User: The target is an MmcQ family protein: MTDTDILFKNKKADIKRLLSYGFIKREKNYIYSAKLVNDQLEMTVIITEAGKLSTEIRDTLSKELYIVHKVSNSYGGFVGKVREEHNRILNDIIKNCFDNDTFKSEYSKLVIEYVRKKYNDELQFLWKKFPDNAVFRRKDSNKWYAALLILQKHKLGLKEDGIVEIIDLRIKPEELISLIDNKKYFPGYHMNKKHWFTICLDGSVPIEEIFSHIDKSYTLAQ

The starting nanobody is: EVQLVESGGGLVQPGRSLTLSCAASGFDVFVYRMGWYRQAPGKQRELVAAISIFGTKYADSVKGRFTISRDNAKNSIYLQMNSLRPEDTALYYCARNSLVNRRIADIVWGQGTQVTVSS

Modelled complex:
């Protein structure tokens, strides 16, 4: 796994934004070029049709491939400046042209889009150590009204192998007992179990019910 | 209780316009795929237009002439029908469907409103 593979982990390119940013489609690839270190080097960013990103750096005069910035024990002010500018350009491309794609399930994507459309809120990834954990937070109260996580199914007491994407939502304690069935509605995972419950984002609960629960949770997070 | 109530149908001359309304109760139109279907005599019911949080869809025969819209405050959807033609004559139904599981058996239908386009 390359350093660029790590940087672009859980990212998905938006083609319209790539083109607006200045990428040019050539055959099946999207190509972007930028000058580095006072035009001494030229960086080329290549995104394949499959969404894989790679970079090349070439000397502008000789056209020879420059790879010194990839060698871990290379030192010096010039190499450091090449690495800094290379990473700055990649980070800017991620910021402007890529969406976070941590949550892969159809239902997770529907939830993310619903919250964006209704509340104009985006996921917040608050923990470096837990990049698969994100929250939605009200702008006015700063309180969480949803948490999205990826976890092993056995953590919910399910007997199947594998992972599931979940959402944690607020609930009134008096409604909790009648809701929890440990099949579709679970006690809040990593949350106060008197005030939160968990749904799997796998189709077991209809999406419209999930949206209704999000709205109620939003109201409670005031 | 889930209900859909259509209104705005009538008799109009070709080239004229009508607006259909559908008032929904018992659920929030914002969280479903809402649509207009039509059924002409002797024909099968067909989708005319649909709207959801993900956008709109139109039958090819009505593109550029009809516009579906949603008013969340009134919990209603509308169909603006411009440049009406005799072949638009049909019973128009408001419909609610799921966003992802769009089985015909799960559609909730209104009672329909007649649109007749005739000279």
């Amino acid at each position: 796994m390359t350093d660029t593979d790590i940087l672009f982990k859980n990212k998905k390119a938006d083609i319209k934004r790539l083109l607006s940013y200045g990428f040019i489609k050539r055959e099946k690839n999207y190509i972007y070029s930028a000058k580095l270190v006072n035009d001494q080097l030229e960086m080329t960013v290549i995104i394949t049709e499959a969404g894989k990103l790679s970079t090349e750096i070439r000397d502008t005069l000789s056209k020879e491939l420059y790879i010194v910035h990839k060698v871990s024990n290379s030192y010096g002010g010039f190499v450091g400046k090449v690495r800094e500018e290379h990473n700055r350009i990649l980070n800017d491309i991620i910021k402007n042209c890529f969406d976070n794609d941590t949550f892969k399930s159809e239902y997770s994507k529907l939830v993310i889009e619903y919250v964006r459309k209704k509340y104009n809120d985006e996921l917040q990834f608050l923990w470096k150590k837990f990049p698969d954990n994100a929250v939605f937070r009200r702008k006015d109260s700063n309180k969480w009204y949803a948490a999205l996580l990826i976890l092993q199914k056995h953590k919910l007491g399910l007997k199947e192998d594998g992972i599931v994407e979940i959402i944690d939502l607020r609930i009134k304690p008096e409604e909790l007992i009648s809701l929890i069935d440990n099949k579709k509605y679970f006690p809040g995972y990593h949350m106060n179990k008197k005030h939160w419950f968990t749904i799997c984002l796998d189709g077991s609960v209809p999406i419209e019910e999930i949206f209704s629960h999000i709205d109620k949770s939003y109201t409670l997070a005031q | 209780e889930v209900q859909l109530v259509e209104s705005g149908g009538g008799l109009v001359q070709p080239g004229r316009s009508l607006t259909l309304s559908c008032a929904a109760s018992g659920f929030d139109v914002f969280v479903y795929r809402m649509g207009w279907y039509r059924q002409a005599p002797g024909k099968q019911r067909e989708l005319v237009a649909a709207i959801s949080i993900f956008g709109t869809k139109y039958a090819d025969s009505v593109k550029g002439r009809f516009t579906i819209s949603r008013d969340n405050a009134k919990n209603s959807i509308y169909l603006q029908m411009n440049s009406l033609r005799p072949e638009d004559t049909a019973l128009y139904y408001c419909a609610r469907n799921s966003l992802v599981n769009r089985r015909i058996a799960d559609i909730v239908w209104g009672q329909g409103t007649q649109v007749t386009v005739s000279s």

All structures and binding effects here are computed predictions, not measurements.

With each chain numbered sequentially, what does the binder replacement I53->E in CDR2 do?

Expert: I53->E is predicted to impair binding. The original isoleucine rests against the target's Y114 and F211, while the glutamate variant cannot be placed reliably. A charged carboxylate is probably a poor substitute for a hydrocarbon beside these aromatic rings.

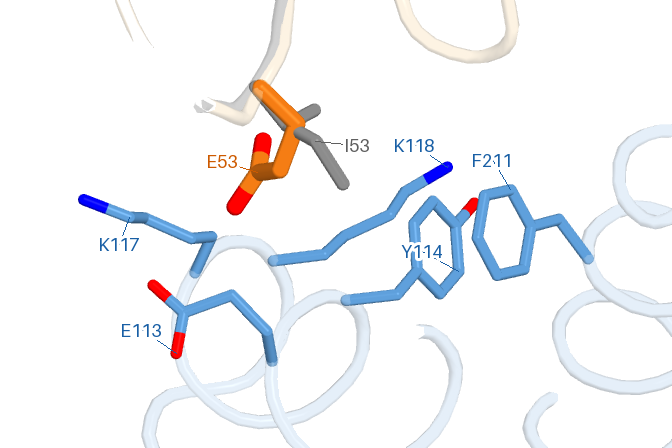
I53->E laid onto the earlier pose near target Y114 and F211, with the old side chain gray, the new one orange and target residues blue. Only one of the repeated predictions is pictured each time, with dashes for its possible hydrogen bonds; the text goes by what most predictions agree on, which may be fewer bonds.

User: What about F54->D, next door?

Expert: This variant is expected to be a weaker binder than the start. Binder F54 lies against target L110 and E113, and with aspartate no dependable pose emerges. Aspartate removes nonpolar surface and could bring a negative charge close to E113, either of which may be costly.

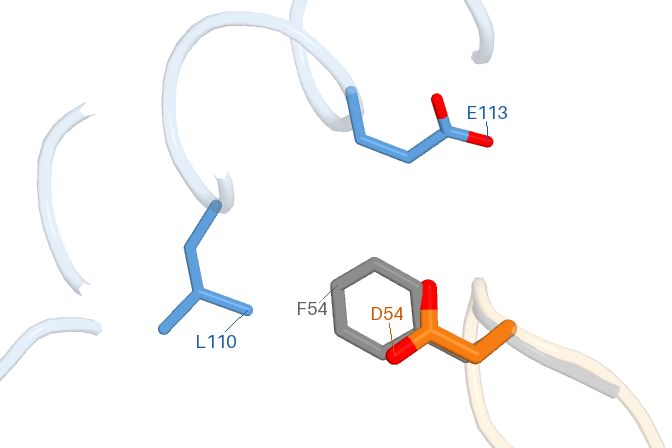
F54->D laid onto the earlier pose, with target L110 and E113.

User: How does Y32->F in CDR1 fare?

Expert: It is predicted to bind about as well as the start, which remains the best design so far. Either ring leans on target E208, suggesting that the tyrosine hydroxyl adds little. A salt bridge between binder D28 and target K118 disappears without evident cost.

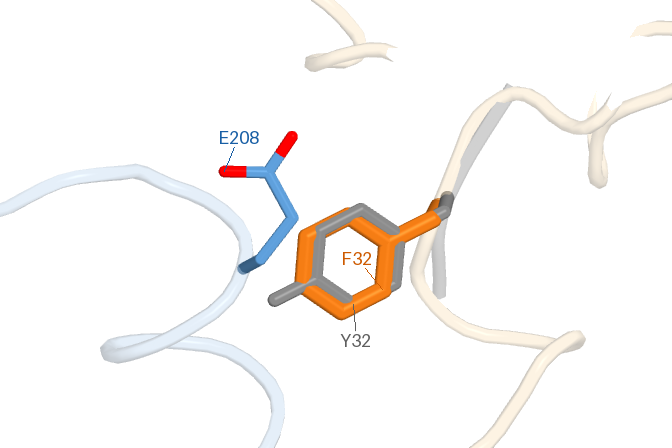
Y32->F beside target E208.

User: And S98->D in CDR3?

Expert: S98->D underperforms in silico. The serine only grazes target E208, yet with aspartate the binder's placement becomes uncertain. Repulsion between the neighboring carboxylates is a plausible cause.

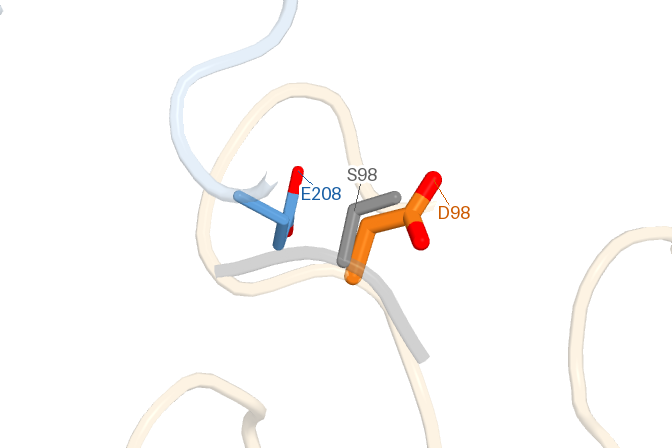
S98->D beside target E208.

User: What happens with V100->F, further along that loop?

Expert: The variant is predicted to bind more weakly. Binder V100 sits against target Y107, and the phenylalanine version finds no convincing pose. Aromatic rings can stack favorably, but only with space to line up, and this spot may lack that room.

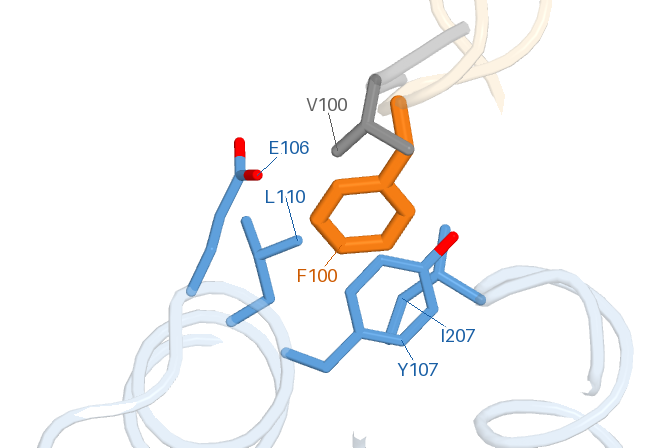
V100->F laid onto the earlier pose, with target E106, Y107, L110 and I207.

User: Back at position 98, what does S98->I do?

Expert: It gives a poorer predicted binder, so the start is still the best design so far. Serine's light touch on target E208 gives way to an unreliable pose. Isoleucine is uncharged, so repulsion cannot explain both replacements here; the position may need something small, neutral and polar.

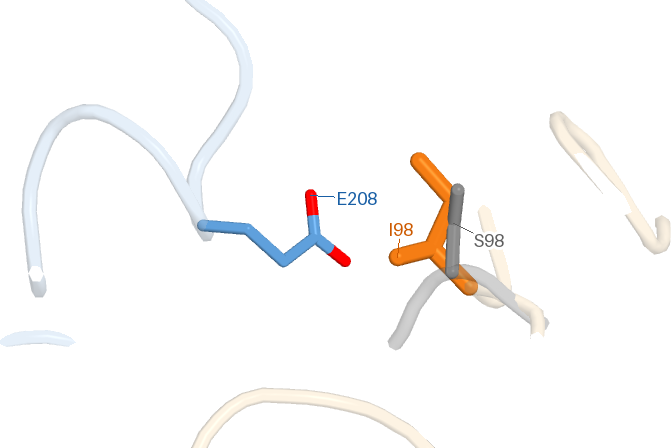
S98->I laid onto the earlier pose, with target E208.

User: What about V31->Y in CDR1?

Expert: V31->Y is predicted to improve binding and becomes the best design so far. Valine contacts target Y114, E208 and F211. Tyrosine gives up Y114, keeps E208 and F211, and extends to S212 and D215, forming a hydrogen bond with D215. Its long ring and polar tip likely suit a helix that offers both aromatic and acidic partners.

Elsewhere, binder F54 now meets target F211, and binder S98 hydrogen-bonds to target E208. Binder D28 loses its salt bridge with target K118 but also escapes the like charge of D215.

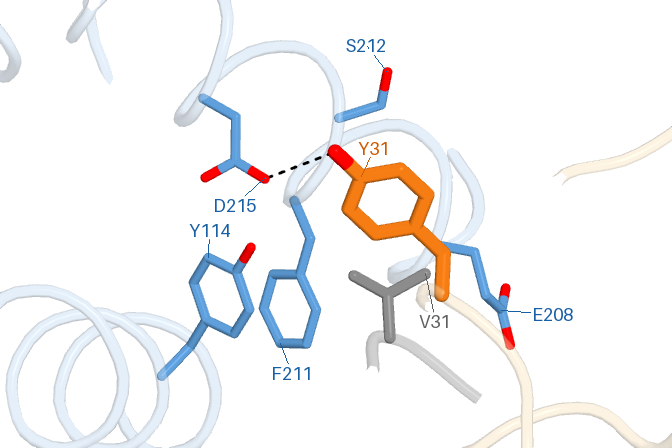
V31->Y among target Y114, E208, F211, S212 and D215.

User: With Y31 carried forward, how does I53->Y do?

Expert: It is expected to be a much weaker binder. Isoleucine fits against target Y114 and F211, whereas tyrosine leaves no trustworthy pose. Taken with the glutamate result, this suggests that position 53 needs a compact, nonpolar side chain.

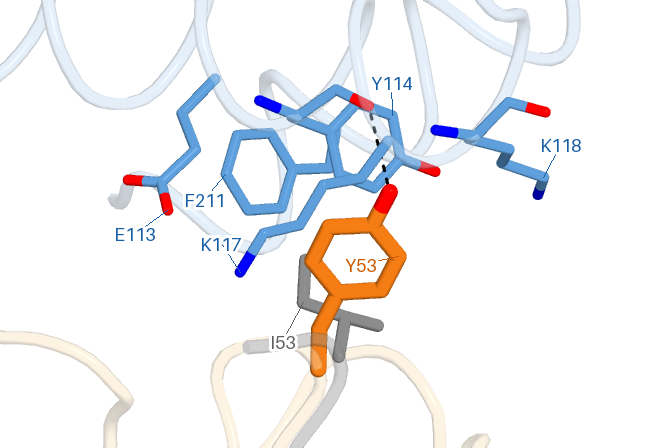
I53->Y with target E113, Y114, K117, K118 and F211.

User: And F54->V?

Expert: F54->V is predicted to bind far more weakly than the best design so far. In that design, the phenylalanine spans target L110, E113, K117 and F211; with valine, the binder cannot be positioned with any certainty. Being hydrophobic is apparently not enough, perhaps because valine is short and branches close to the backbone.

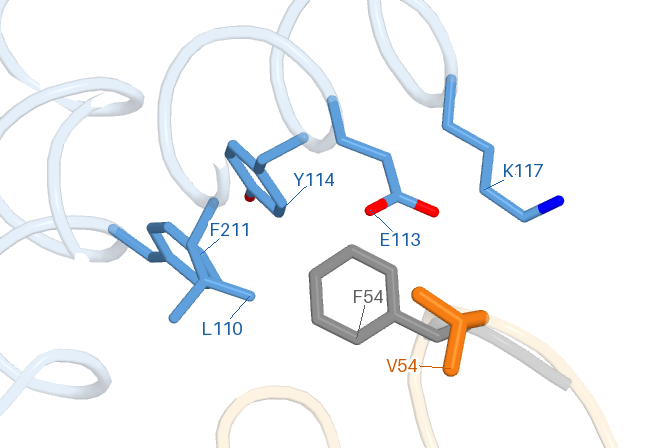
F54->V laid onto the earlier pose, with target L110, E113, Y114, K117 and F211.

User: What does F30->R in CDR1 do?

Expert: It underperforms by a wide margin in silico. Binder F30 lies along target Y114 and K118. Arginine loses that packing and puts its positive charge near K118, so a ring that can cover lysine's hydrocarbon stem is traded for a likely repulsion. A new contact between binder V100 and target L110 does not compensate.

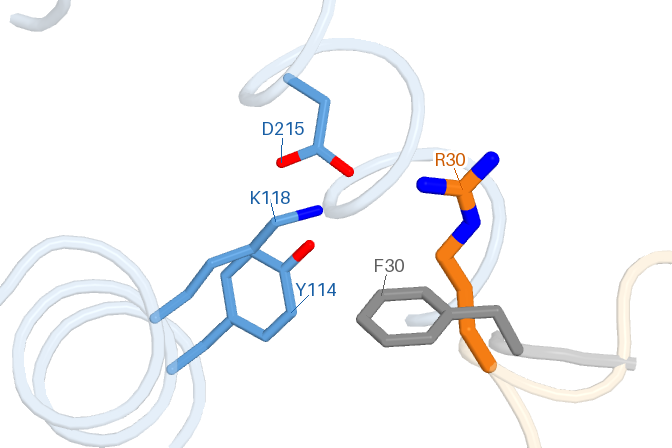
F30->R with target Y114, K118 and D215.

User: How does Y31->T compare with the best design so far?

Expert: It is a poorer predicted binder, so Y31 stays. Threonine touches target Y114 and F211 but loses E208, S212 and D215, including the hydrogen bond. It also has a hydroxyl, but presumably on too short a side chain to reach D215.

Binder D28 again sits near the like charge of D215, while binder F54 and V100 lose touch with target F211 and I207, respectively.

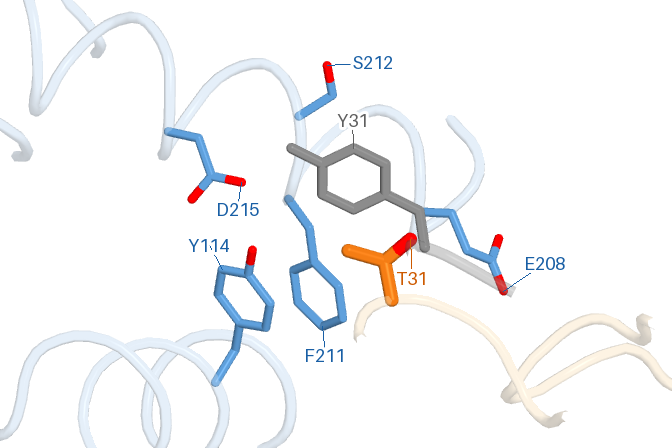
Y31->T among target Y114, E208, F211, S212 and D215.

User: What about Y32->K?

Expert: Y32->K is predicted to impair binding severely. Lysine could in principle pair with target E208, but it only brushes the residue that tyrosine rests against. Binder S98 also loses its hydrogen bond to E208, and binder L99 parts from target I207, while binder V100 trades target Y107 for L110. The ring at position 32 may therefore help hold CDR3 in place.

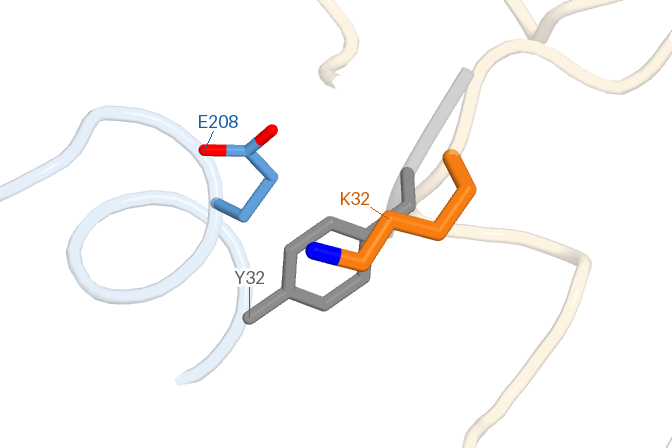
Y32->K beside target E208.

User: And N97->S in CDR3?

Expert: This variant is predicted to bind more tightly and is now the best design so far. Asparagine has no consistent contact with the target, and serine only skims target E208. Binder F54 gains a contact with target Y114, but the contacts do not clearly explain the result. A smaller residue might let the loop settle more comfortably.

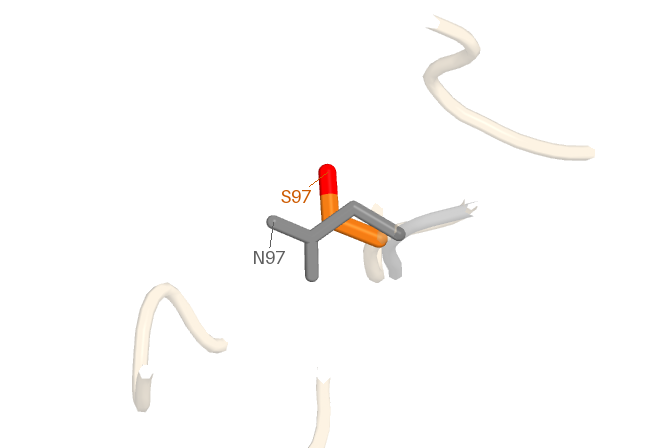
N97->S, with no target residue close enough to be drawn.

User: Keeping Y31 and S97, what does F54->L do?

Expert: F54->L outperforms that design in silico and is carried forward. Phenylalanine touches target L110, E113, Y114, K117 and F211, whereas leucine keeps only L110. However, binder F30 gains target K117, and binder Y31 gains target Y114. Binder L99 stops packing against target E208, and binder D28 moves near the like charge of target D215.

Leucine may retain nonpolar reach that valine and aspartate lack while letting CDR1 sit closer than phenylalanine does. A residue's own contacts can thus shrink while the whole design benefits.

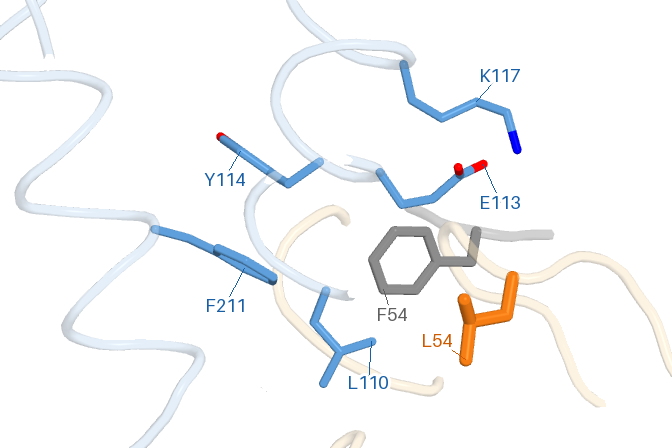
F54->L with target L110, E113, Y114, K117 and F211.

User: What happens with L99->D in CDR3?

Expert: The result is a far poorer predicted binder. Leucine nestles against target I207 and F211, and its backbone hydrogen-bonds to E208. With aspartate, the binder adopts a different pose in which residue 99 merely grazes target D39. The original site, hydrophobic with an acidic neighbor, probably disfavors a negative charge.

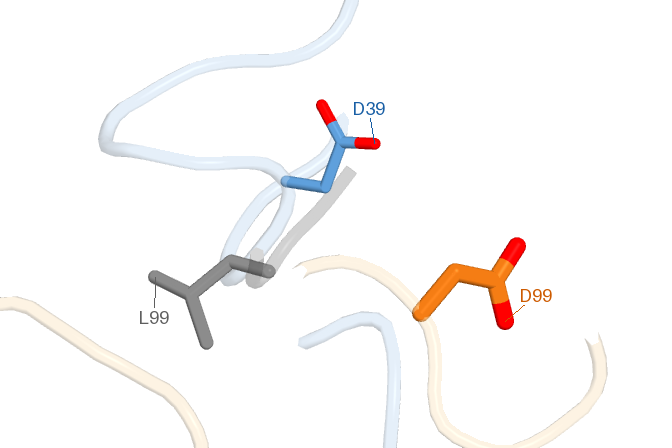
L99->D near target D39, with the old binder laid onto the new pose.

User: How does Y32->H fare?

Expert: It is predicted to bind much more weakly. Histidine still leans on target E208, but binder F30 loses target K117 and binder Y31 loses target Y114. Binder L54 and L99 pick up target E113 and E208, respectively, and binder D28 leaves target D215, without offsetting the cost. Since phenylalanine is tolerated in the starting design, a larger, less polar ring may support the surrounding loops better than histidine or lysine.

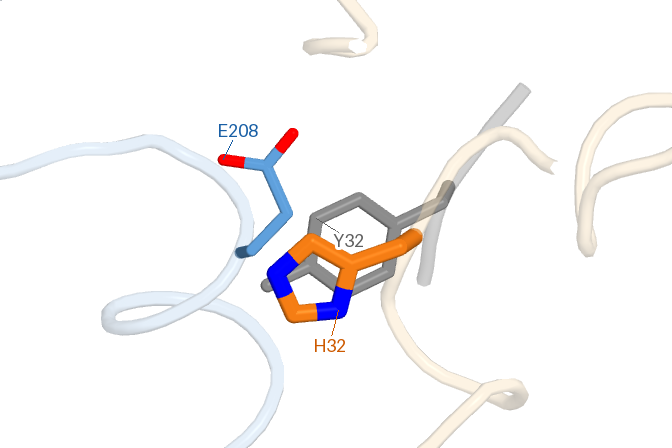
Y32->H beside target E208.

User: And S98->R?

Expert: S98->R is expected to give a far weaker binder. Serine's hydrogen bond to target E208 is lost, and the binder shifts to another pose, where arginine bonds to the backbone of target G203. Although its charge complements E208, arginine is probably too large, consistent with serine also being favored over aspartate and isoleucine.

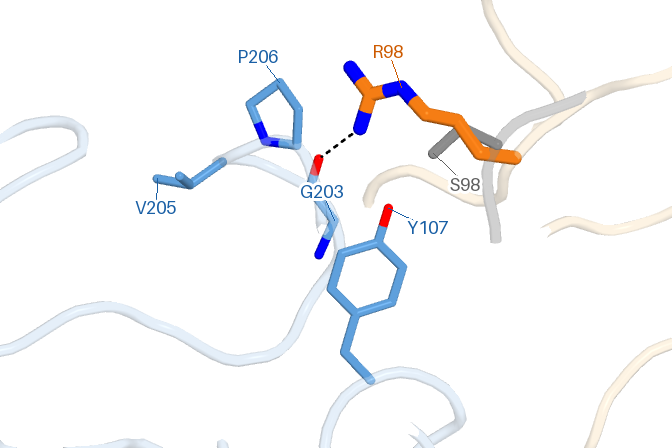
S98->R near target Y107, G203, V205 and P206, with the old binder laid onto the new pose.

User: Which design is best overall?

Expert: The design carrying V31->Y/F54->L/N97->S is predicted to bind far more tightly than the start, and its interface is modeled with confidence.

Its sequence is: EVQLVESGGGLVQPGRSLTLSCAASGFDVFYYRMGWYRQAPGKQRELVAAISILGTKYADSVKGRFTISRDNAKNSIYLQMNSLRPEDTALYYCARSSLVNRRIADIVWGQGTQVTVSS

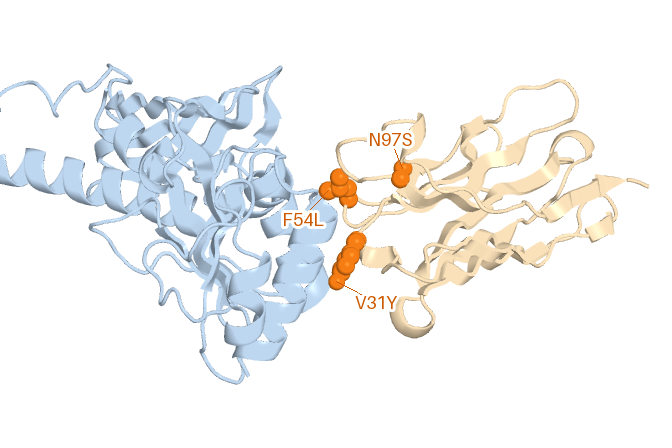
The final complex, with the target pale blue, the binder pale orange and the side chains that differ from the start as orange spheres.

User: What does this target want from a binder?

Expert: The predictions favor nonpolar coverage of the target's helical surface around Y107, L110, Y114, I207 and F211, with hydrogen bonds to E208 and D215.

In the binder's CDR1, they favor aromatic rings: F30 against target Y114, K117 and K118, Y31 reaching across F211 to D215, and tyrosine or perhaps phenylalanine at 32 against E208. In CDR2, they favor medium-sized aliphatic side chains, with I53 on target Y114 and F211 and L54 on target L110. In CDR3, they favor small serines at 97 and 98, the latter bonding to target E208, followed by hydrophobic L99 on target I207 and F211 and compact V100 on target Y107.

They disfavor charged replacements at binder positions 30, 32, 53, 54, 98 and 99, even where an opposite charge lies nearby. They also argue against extra bulk at 53, 98 and 100, short branched side chains at 31 and 54, and histidine at 32.